# Reading a minibinder interface, one mutation at a time

The target is a plasmid stabilization system protein from Planctomycetia.

Target sequence: MVVDDLKSATDYYDDISVDLGNRFRSAFRDRLRDLSQRPESFGCVYGIMRVATVHRFPYVLLFENRDEFVAILGVFHAASDQSGWFERSM

The binder is an 89-residue helical minibinder.

Starting sequence: SLNFFQQLALASLLLSAQVNDLEKAGKKGGKKAKKEAEKEIRKLSRKYKKGQDKVVQLIYEYLDGDPKEHKKKDKEIDKAAKELIKAFQ

Structure prediction before any mutation:
């Protein structure tokens, strides 16, 4: 039942250290940019849904690469129930 | 907080419903209707992308910003995401 909440993830790492929180935010920003620029480089996980992992952190960005746009659907902890990812995006 | 990804998912579902309706109308109406539906789908997709880009830019500002500004930035992101949902209701 992990909430797809960027704030929760950021708070978790900030509570460990400011440096780790900064690393998480940087890795998240970089991945968000990557999926916007190169959505096809990420594999499909269910139907047309794709995931992009946050480098060195156990979080994923869920999105769809549609014909005219990239639809961003959520942020999830990698160990969370994948069926919950699907239901939230639906 | 940052529940705005759930709002983006809702906006995407609303867009998908409109796209599906246009695709059905195009298939029923023949070649001319299909081309008109494709044109309208492109217009909707560009509108959605512009709204999502605004939300994403605000997320970047949140990620790069001073923690003291996070509460204000949260409200801006929430407002932009709600505007996107409203545009596709």
């Amino acid at each position: 039942m992990v909430v797809d909440d960027l704030k929760s993830a950021t708070d978790y790492y900030d509570d460990i250290s400011v440096d780790l929180g900064n690393r998480f935010r940087s890795a998240f920003r970089d991945r968000l940019r990557d999926l916007s620029q190169r959505p096809e480089s990420f594999g499909c996980v269910y139907g047309i849904m794709r995931v992009a992992t946050v480098h060195r952190f156990p979080y994923v960005l869920l999105f769809e690469n549609r014909d005219e746009f990239v639809a961003i659907l959520g942020v999830f902890h990698a160990a969370s129930d994948q069926s919950g990812w699907f239901e939230r995006s639906m | 907080s940052l529940n705005f990804f759930q709002q983006l998912a809702l906006a995407s579902l609303l867009l998908s419903a409109q796209v599906n309706d246009l695709e059905k109308a195009g298939k029923k109406g023949g070649k001319k209707a299909k081309k008109e539906a494709e044109k309208e789908i492109r217009k909707l997709s560009r509108k959605y992308k512009k709204g999502q880009d605004k939300v994403v830019q605000l997320i970047y500002e949140y990620l790069d910003g001073d923690p003291k500004e996070h509460k204000k930035k949260d409200k801006e992101i929430d407002k932009a995401a709600k505007e996107l949902i409203k545009a596709f209701q």

The site on the target combines a helical surface, including L6, K7, R25, F28, R29 and L32, with strand residues R66 and F69 through V75. All structures and outcomes here are computed, and none rests on a binding measurement. Each candidate carries one mutation in the binder and is compared with the parent, meaning the best design so far.

## 1. Q52A

Binder Q52, in helix 2, hydrogen-bonds to the backbone of target V70 and I72 and rests against I72. What happens when it shrinks to alanine?

Result: The predicted loss is large, and no reliable bound arrangement emerges. A methyl group cannot replace the amide's hydrogen bonds, which probably hold this helix in register with the target strand.

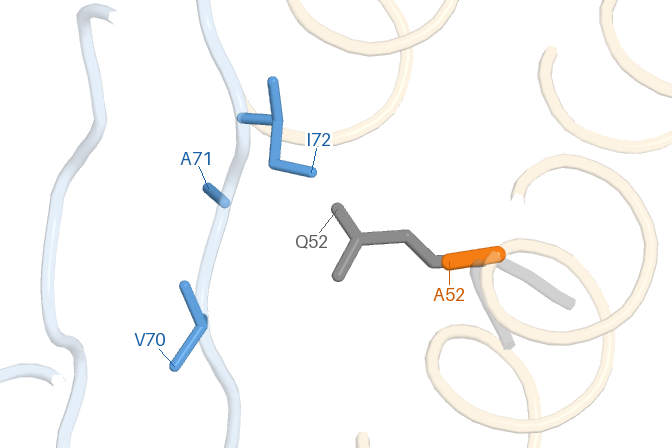
Q52A beside target V70, A71 and I72, with the old side chain gray, the new one orange and target residues blue. The close-ups each come from a single predicted structure, whose polar contacts are dashed; the discussion ignores those that don't recur across predictions.

## 2. F4W

In helix 1, binder F4 makes no consistent contact with the target. How does the larger ring system of tryptophan fare?

Result: The candidate ranks far better and becomes the parent. W4 lies against target K7, suggesting that the broad indole reaches a lysine side chain that phenylalanine cannot cover well.

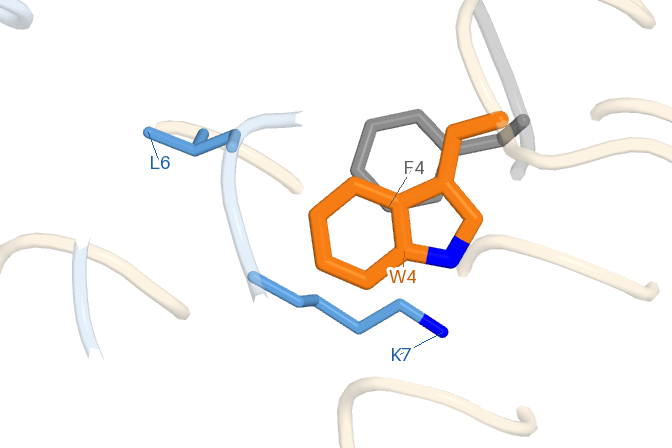
F4W with target L6 and K7.

## 3. L63P

Binder L63, in helix 2, nestles among target L6, R25, F28 and R29. What does proline do here?

Result: The mutation is computed to be strongly unfavorable, leaving the binder's placement uncertain. Proline lacks the backbone NH that a helix uses for hydrogen bonding, so it may distort the helix as well as remove leucine's packing.

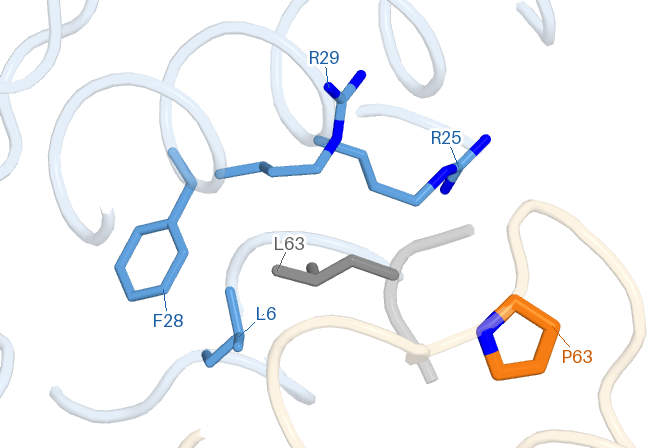
L63P laid onto the parent's pose, with target L6, R25, F28 and R29.

## 4. Y48L

The ring of binder Y48, in helix 2, meets target F69. Can leucine, hydrophobic but not aromatic, fill the same role?

Result: It ranks far worse, with no dependable model of the complex. Target F69 seems to need the reach or flat face of a ring at this position.

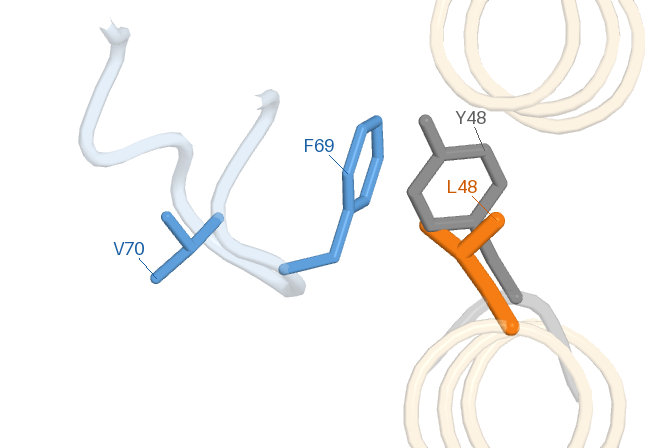
Y48L near target F69 and V70.

## 5. S12I

Binder S12, in helix 1, hydrogen-bonds to target R66. What comes of trading this small polar residue for isoleucine?

Result: The predicted effect is negative. I12 touches target R66, F69 and A71, but the hydrogen bond disappears, as does the contact between binder A9 and target L73. The added bulk may disturb neighboring packing more than it helps.

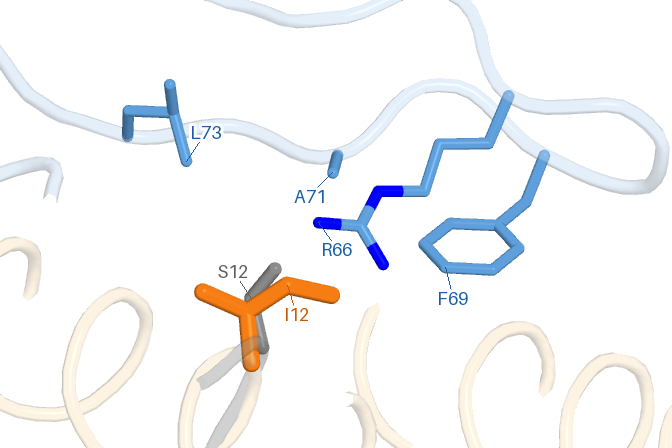
S12I among target R66, F69, A71 and L73.

## 6. Y62E

Binder Y62, in helix 2, only grazes target K7. How does a negatively charged glutamate do near that lysine?

Result: There is a large predicted loss, and the binder cannot be placed with confidence. So faint an original contact does not explain this. Tyrosine might instead support the binder's own structure.

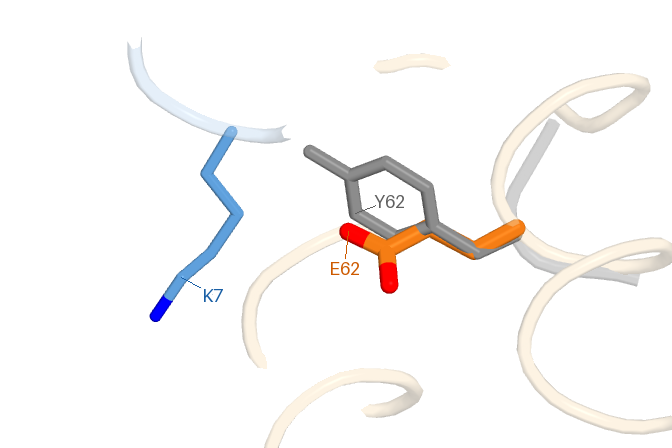
Y62E superimposed on the parent's pose, with target K7.

## 7. L13R

Binder L13, in helix 1, leans on target M90. What follows when a long, charged arginine replaces it?

Result: A predicted gain makes this the parent, now carrying F4W and L13R. R13 hydrogen-bonds to the backbone of target E87. Binder S16 also picks up target M90, while binder F5 loses target F28. Arginine's reach to a backbone carbonyl plausibly contributes to the gain.

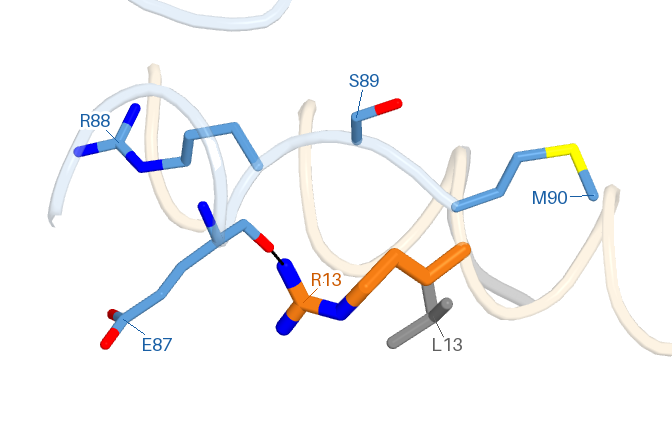
L13R with target E87, R88, S89 and M90.

## 8. Y62W

In this parent, binder Y62 sits against target K7. Does enlarging it to tryptophan matter?

Result: The predicted effect is neutral, so Y62 stays. W62 spreads across target L6, K7 and T10 without apparent benefit. Set beside Y62E, this suggests that either aromatic residue supplies what the position needs.

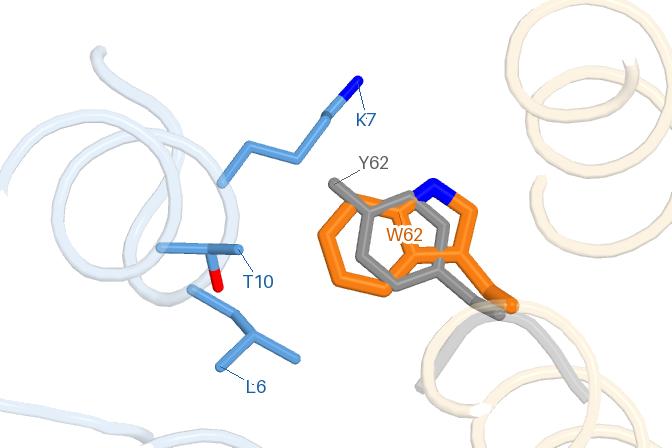
Y62W beside target L6, K7 and T10.

## 9. A9T

Binder A9, in helix 1, fits against target L73 and R88. What does threonine, with its branch and hydroxyl, change?

Result: The candidate ranks far worse. T9 hydrogen-bonds to the backbone of target L73 and still touches R88, but binder N3 loses target D4 and binder F5 loses target L6. The space is probably too tight for threonine, whatever its hydrogen bond offers.

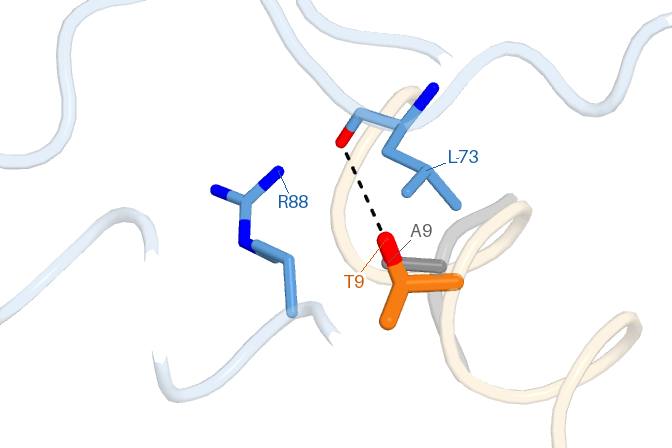
A9T with target L73 and R88.

## 10. Y60I

Binder Y60, in helix 2, covers target R29 and L32 and hydrogen-bonds to the backbone of R33. How does isoleucine compare?

Result: It ranks about level with the parent and is not adopted. I60 contacts target R29 and R33. Binder F5 and I59 gain contacts with target F28 and L32, respectively, while binder A9, L15 and S16 give up some packing. These changes may cancel out.

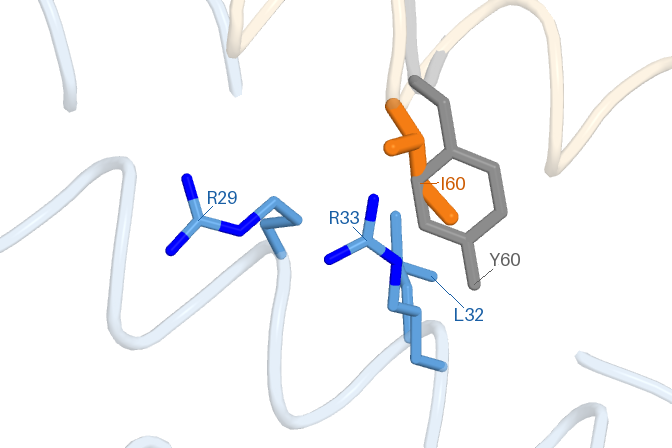
Y60I near target R29, L32 and R33.

## 11. Y60L

Binder Y60 thus retains its contacts with target R29, L32 and R33. What if leucine takes its place?

Result: There is no clear predicted gain or loss, and tyrosine remains. L60 still meets target R29 and L32 but lacks the hydrogen bond, and binder S16, S45 and D74 shed some packing. Both replacements imply that the ring and hydroxyl are dispensable if a hydrophobic side chain remains.

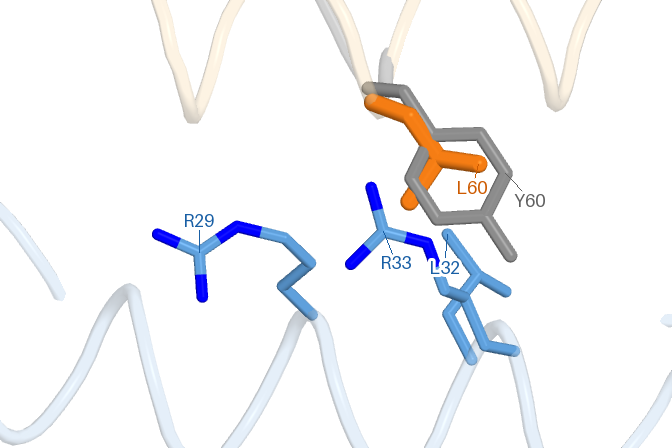
Y60L near target R29, L32 and R33.

## 12. H70R

Binder H70, in helix 3, has no lasting contact with the target. What is the effect of arginine here?

Result: The mutation is computed to be favorable and joins F4W and L13R in the parent. R70 forms a salt bridge with target D14 and lies against target R25, while binder N3 moves from target D4 to D5. The salt bridge likely outweighs repulsion from the nearby positive charge of R25.

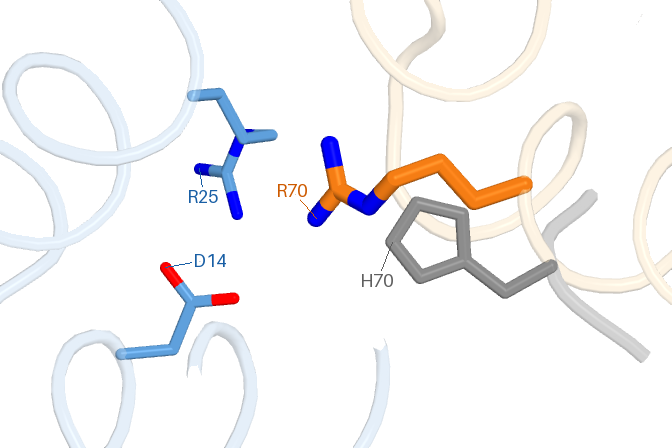
H70R with target D14 and R25.

## 13. L63N

Binder L63 contacts target L6, R25, F28 and R29, and its backbone hydrogen-bonds to R29. How does asparagine, similar in size but polar, behave?

Result: The predicted effect is strongly negative. The binder shifts, N63 hydrogen-bonds to target D30, and binder L2 takes over target L6, R25 and F28. Binder N3, W4 and F5 lose contacts. The patch apparently prefers a nonpolar occupant.

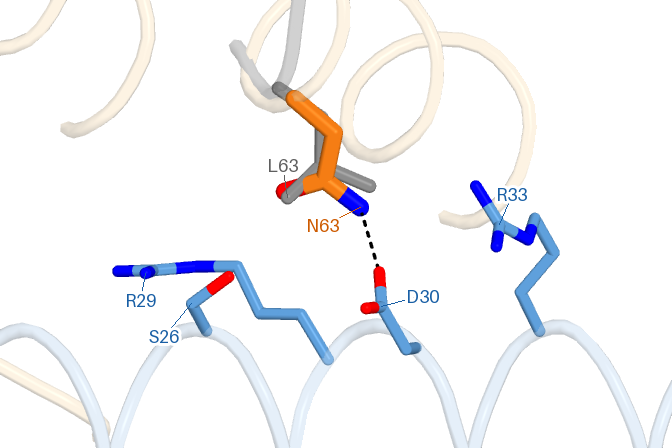
L63N with the parent laid onto the new pose, showing target S26, R29, D30 and R33.

## 14. W4Y

Binder W4 rests on target K7. What happens with tyrosine instead?

Result: The two rank about the same, and W4 is kept. Y4 only brushes K7, while binder F5 regains target F28. That may compensate, but it also cautions against crediting tryptophan's advantage over phenylalanine entirely to the lysine contact.

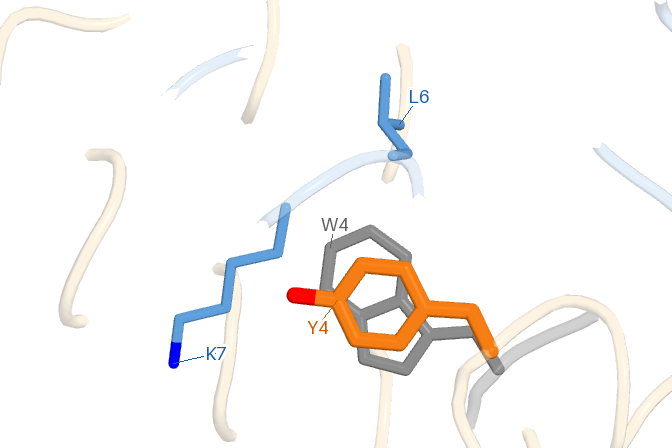
W4Y beside target L6 and K7.

## 15. F5K

Binder F5, in helix 1, tucks among target L6, I72, G74 and V75. What does a flexible, charged lysine do there?

Result: It brings a large predicted loss. K5 touches target D5 and G74. Some contacts appear elsewhere, but binder W4, L8 and A9 lose target K7, I72 and R88, respectively. Lysine probably cannot fill this nonpolar site without burying its charge.

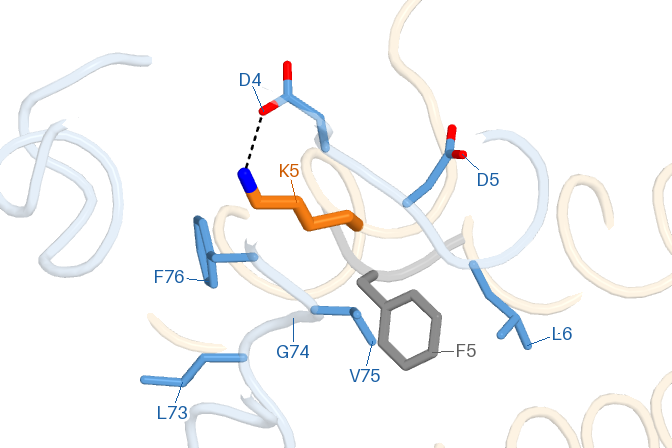
F5K with target D4, D5, L6, L73, G74, V75 and F76.

## 16. L8Q

Binder L8, in helix 1, makes a hydrophobic contact with target I72. Can polar glutamine stand in?

Result: The change is computed to be roughly neutral and is not carried forward. Q8 hydrogen-bonds to the backbone of I72, while binder S16 loses its bond to target R66 and binder V56 leaves target L32. The new bond may offset those losses.

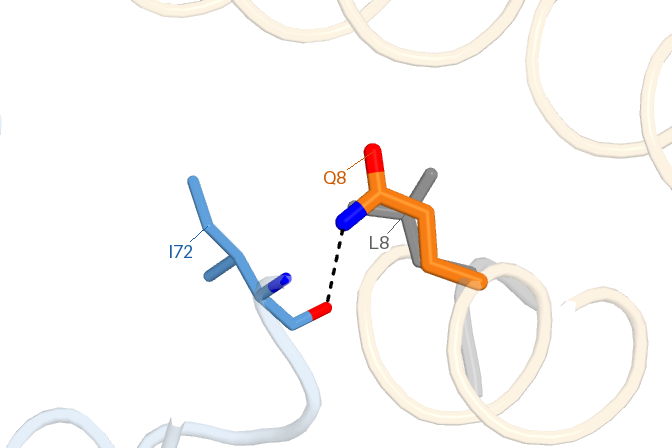
L8Q next to target I72.

## 17. L63I

Binder L63 still sits among target L6, R25, F28 and R29, with a backbone hydrogen bond to R29. How does its isomer, isoleucine, fare?

Result: The candidate ranks worse. I63 touches the same residues, but the backbone bond is gone. Branching closer to the backbone may compromise the fit, although the penalty is milder than with proline or asparagine.

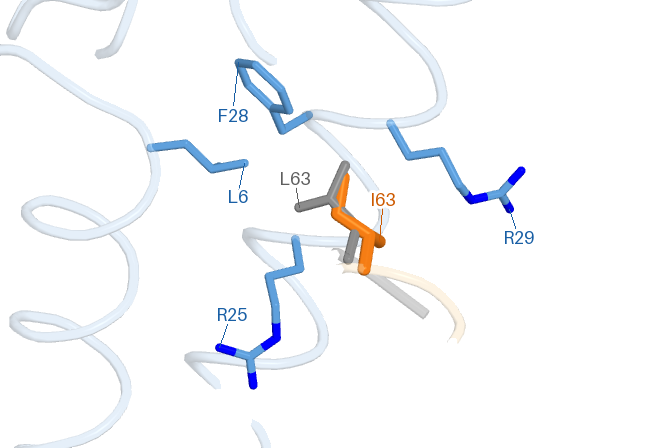
L63I among target L6, R25, F28 and R29.

## 18. S16R

Binder S16, in helix 1, hydrogen-bonds to target R66 and touches M90. What does arginine make of these surroundings?

Result: The ranking is essentially unchanged, so S16 stays. R16 forms a salt bridge with target E64 and hydrogen-bonds to the backbone of target S89. Its closeness to positively charged R66, along with lost contact between binder L63 and target L6, may cancel the benefit.

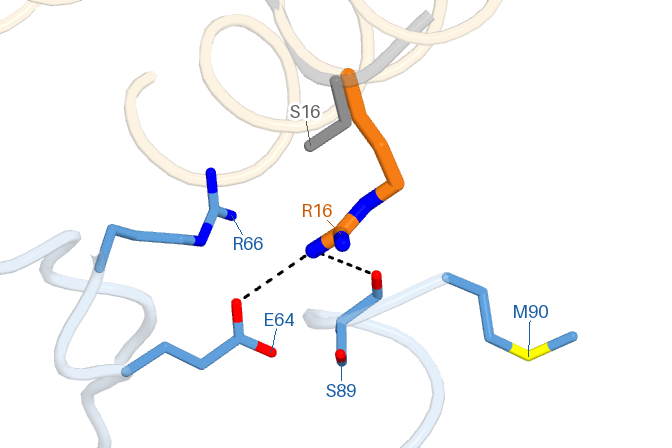
S16R with target E64, R66, S89 and M90.

## What this target wants from a binder

The best design carries F4W, L13R and H70R. It ranks far better than the start, and its interface is predicted with confidence.

Final sequence: SLNWFQQLALASRLLSAQVNDLEKAGKKGGKKAKKEAEKEIRKLSRKYKKGQDKVVQLIYEYLDGDPKERKKKDKEIDKAAKELIKAFQ

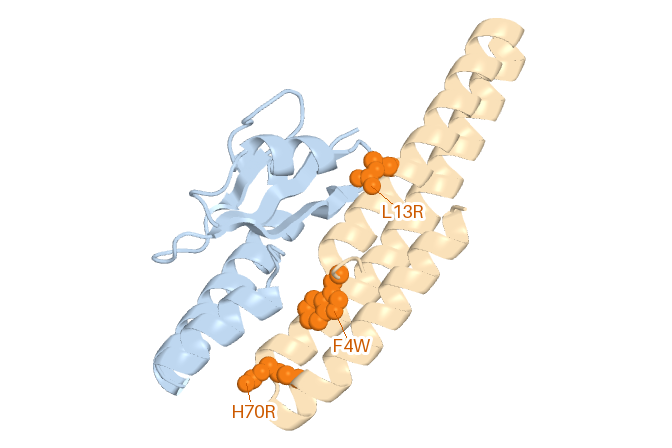
The final complex, with the target pale blue, the binder pale orange and the side chains from F4W, L13R and H70R as orange spheres.

The predictions favor well-fitted hydrophobic anchors: binder F5 against target L6, I72 and V75, binder L63 against target L6 and F28, and the aromatic binder Y48 on target F69. Along the target's strands, they favor glutamine at binder position 52 for backbone hydrogen bonds, a small alanine at 9 and serine at 12.

Around these anchors, they favor tryptophan or tyrosine at binder position 4, an aromatic residue at 62, and arginines at 13 and 70. Binder R70 pairs with target D14. Binder R13 rests on target M90 in the final model, so its earlier bond to target E87 is an uncertain explanation for its benefit. Binder positions 8, 16 and 60 tolerate the replacements tried.

The predictions argue against lysine at binder position 5, glutamate at 62, branched replacements at 9 and 12, and shortening 48 or 52. At 63, they disfavor proline, asparagine and even isoleucine. An added contact appears to help only when it costs little in the fit around it.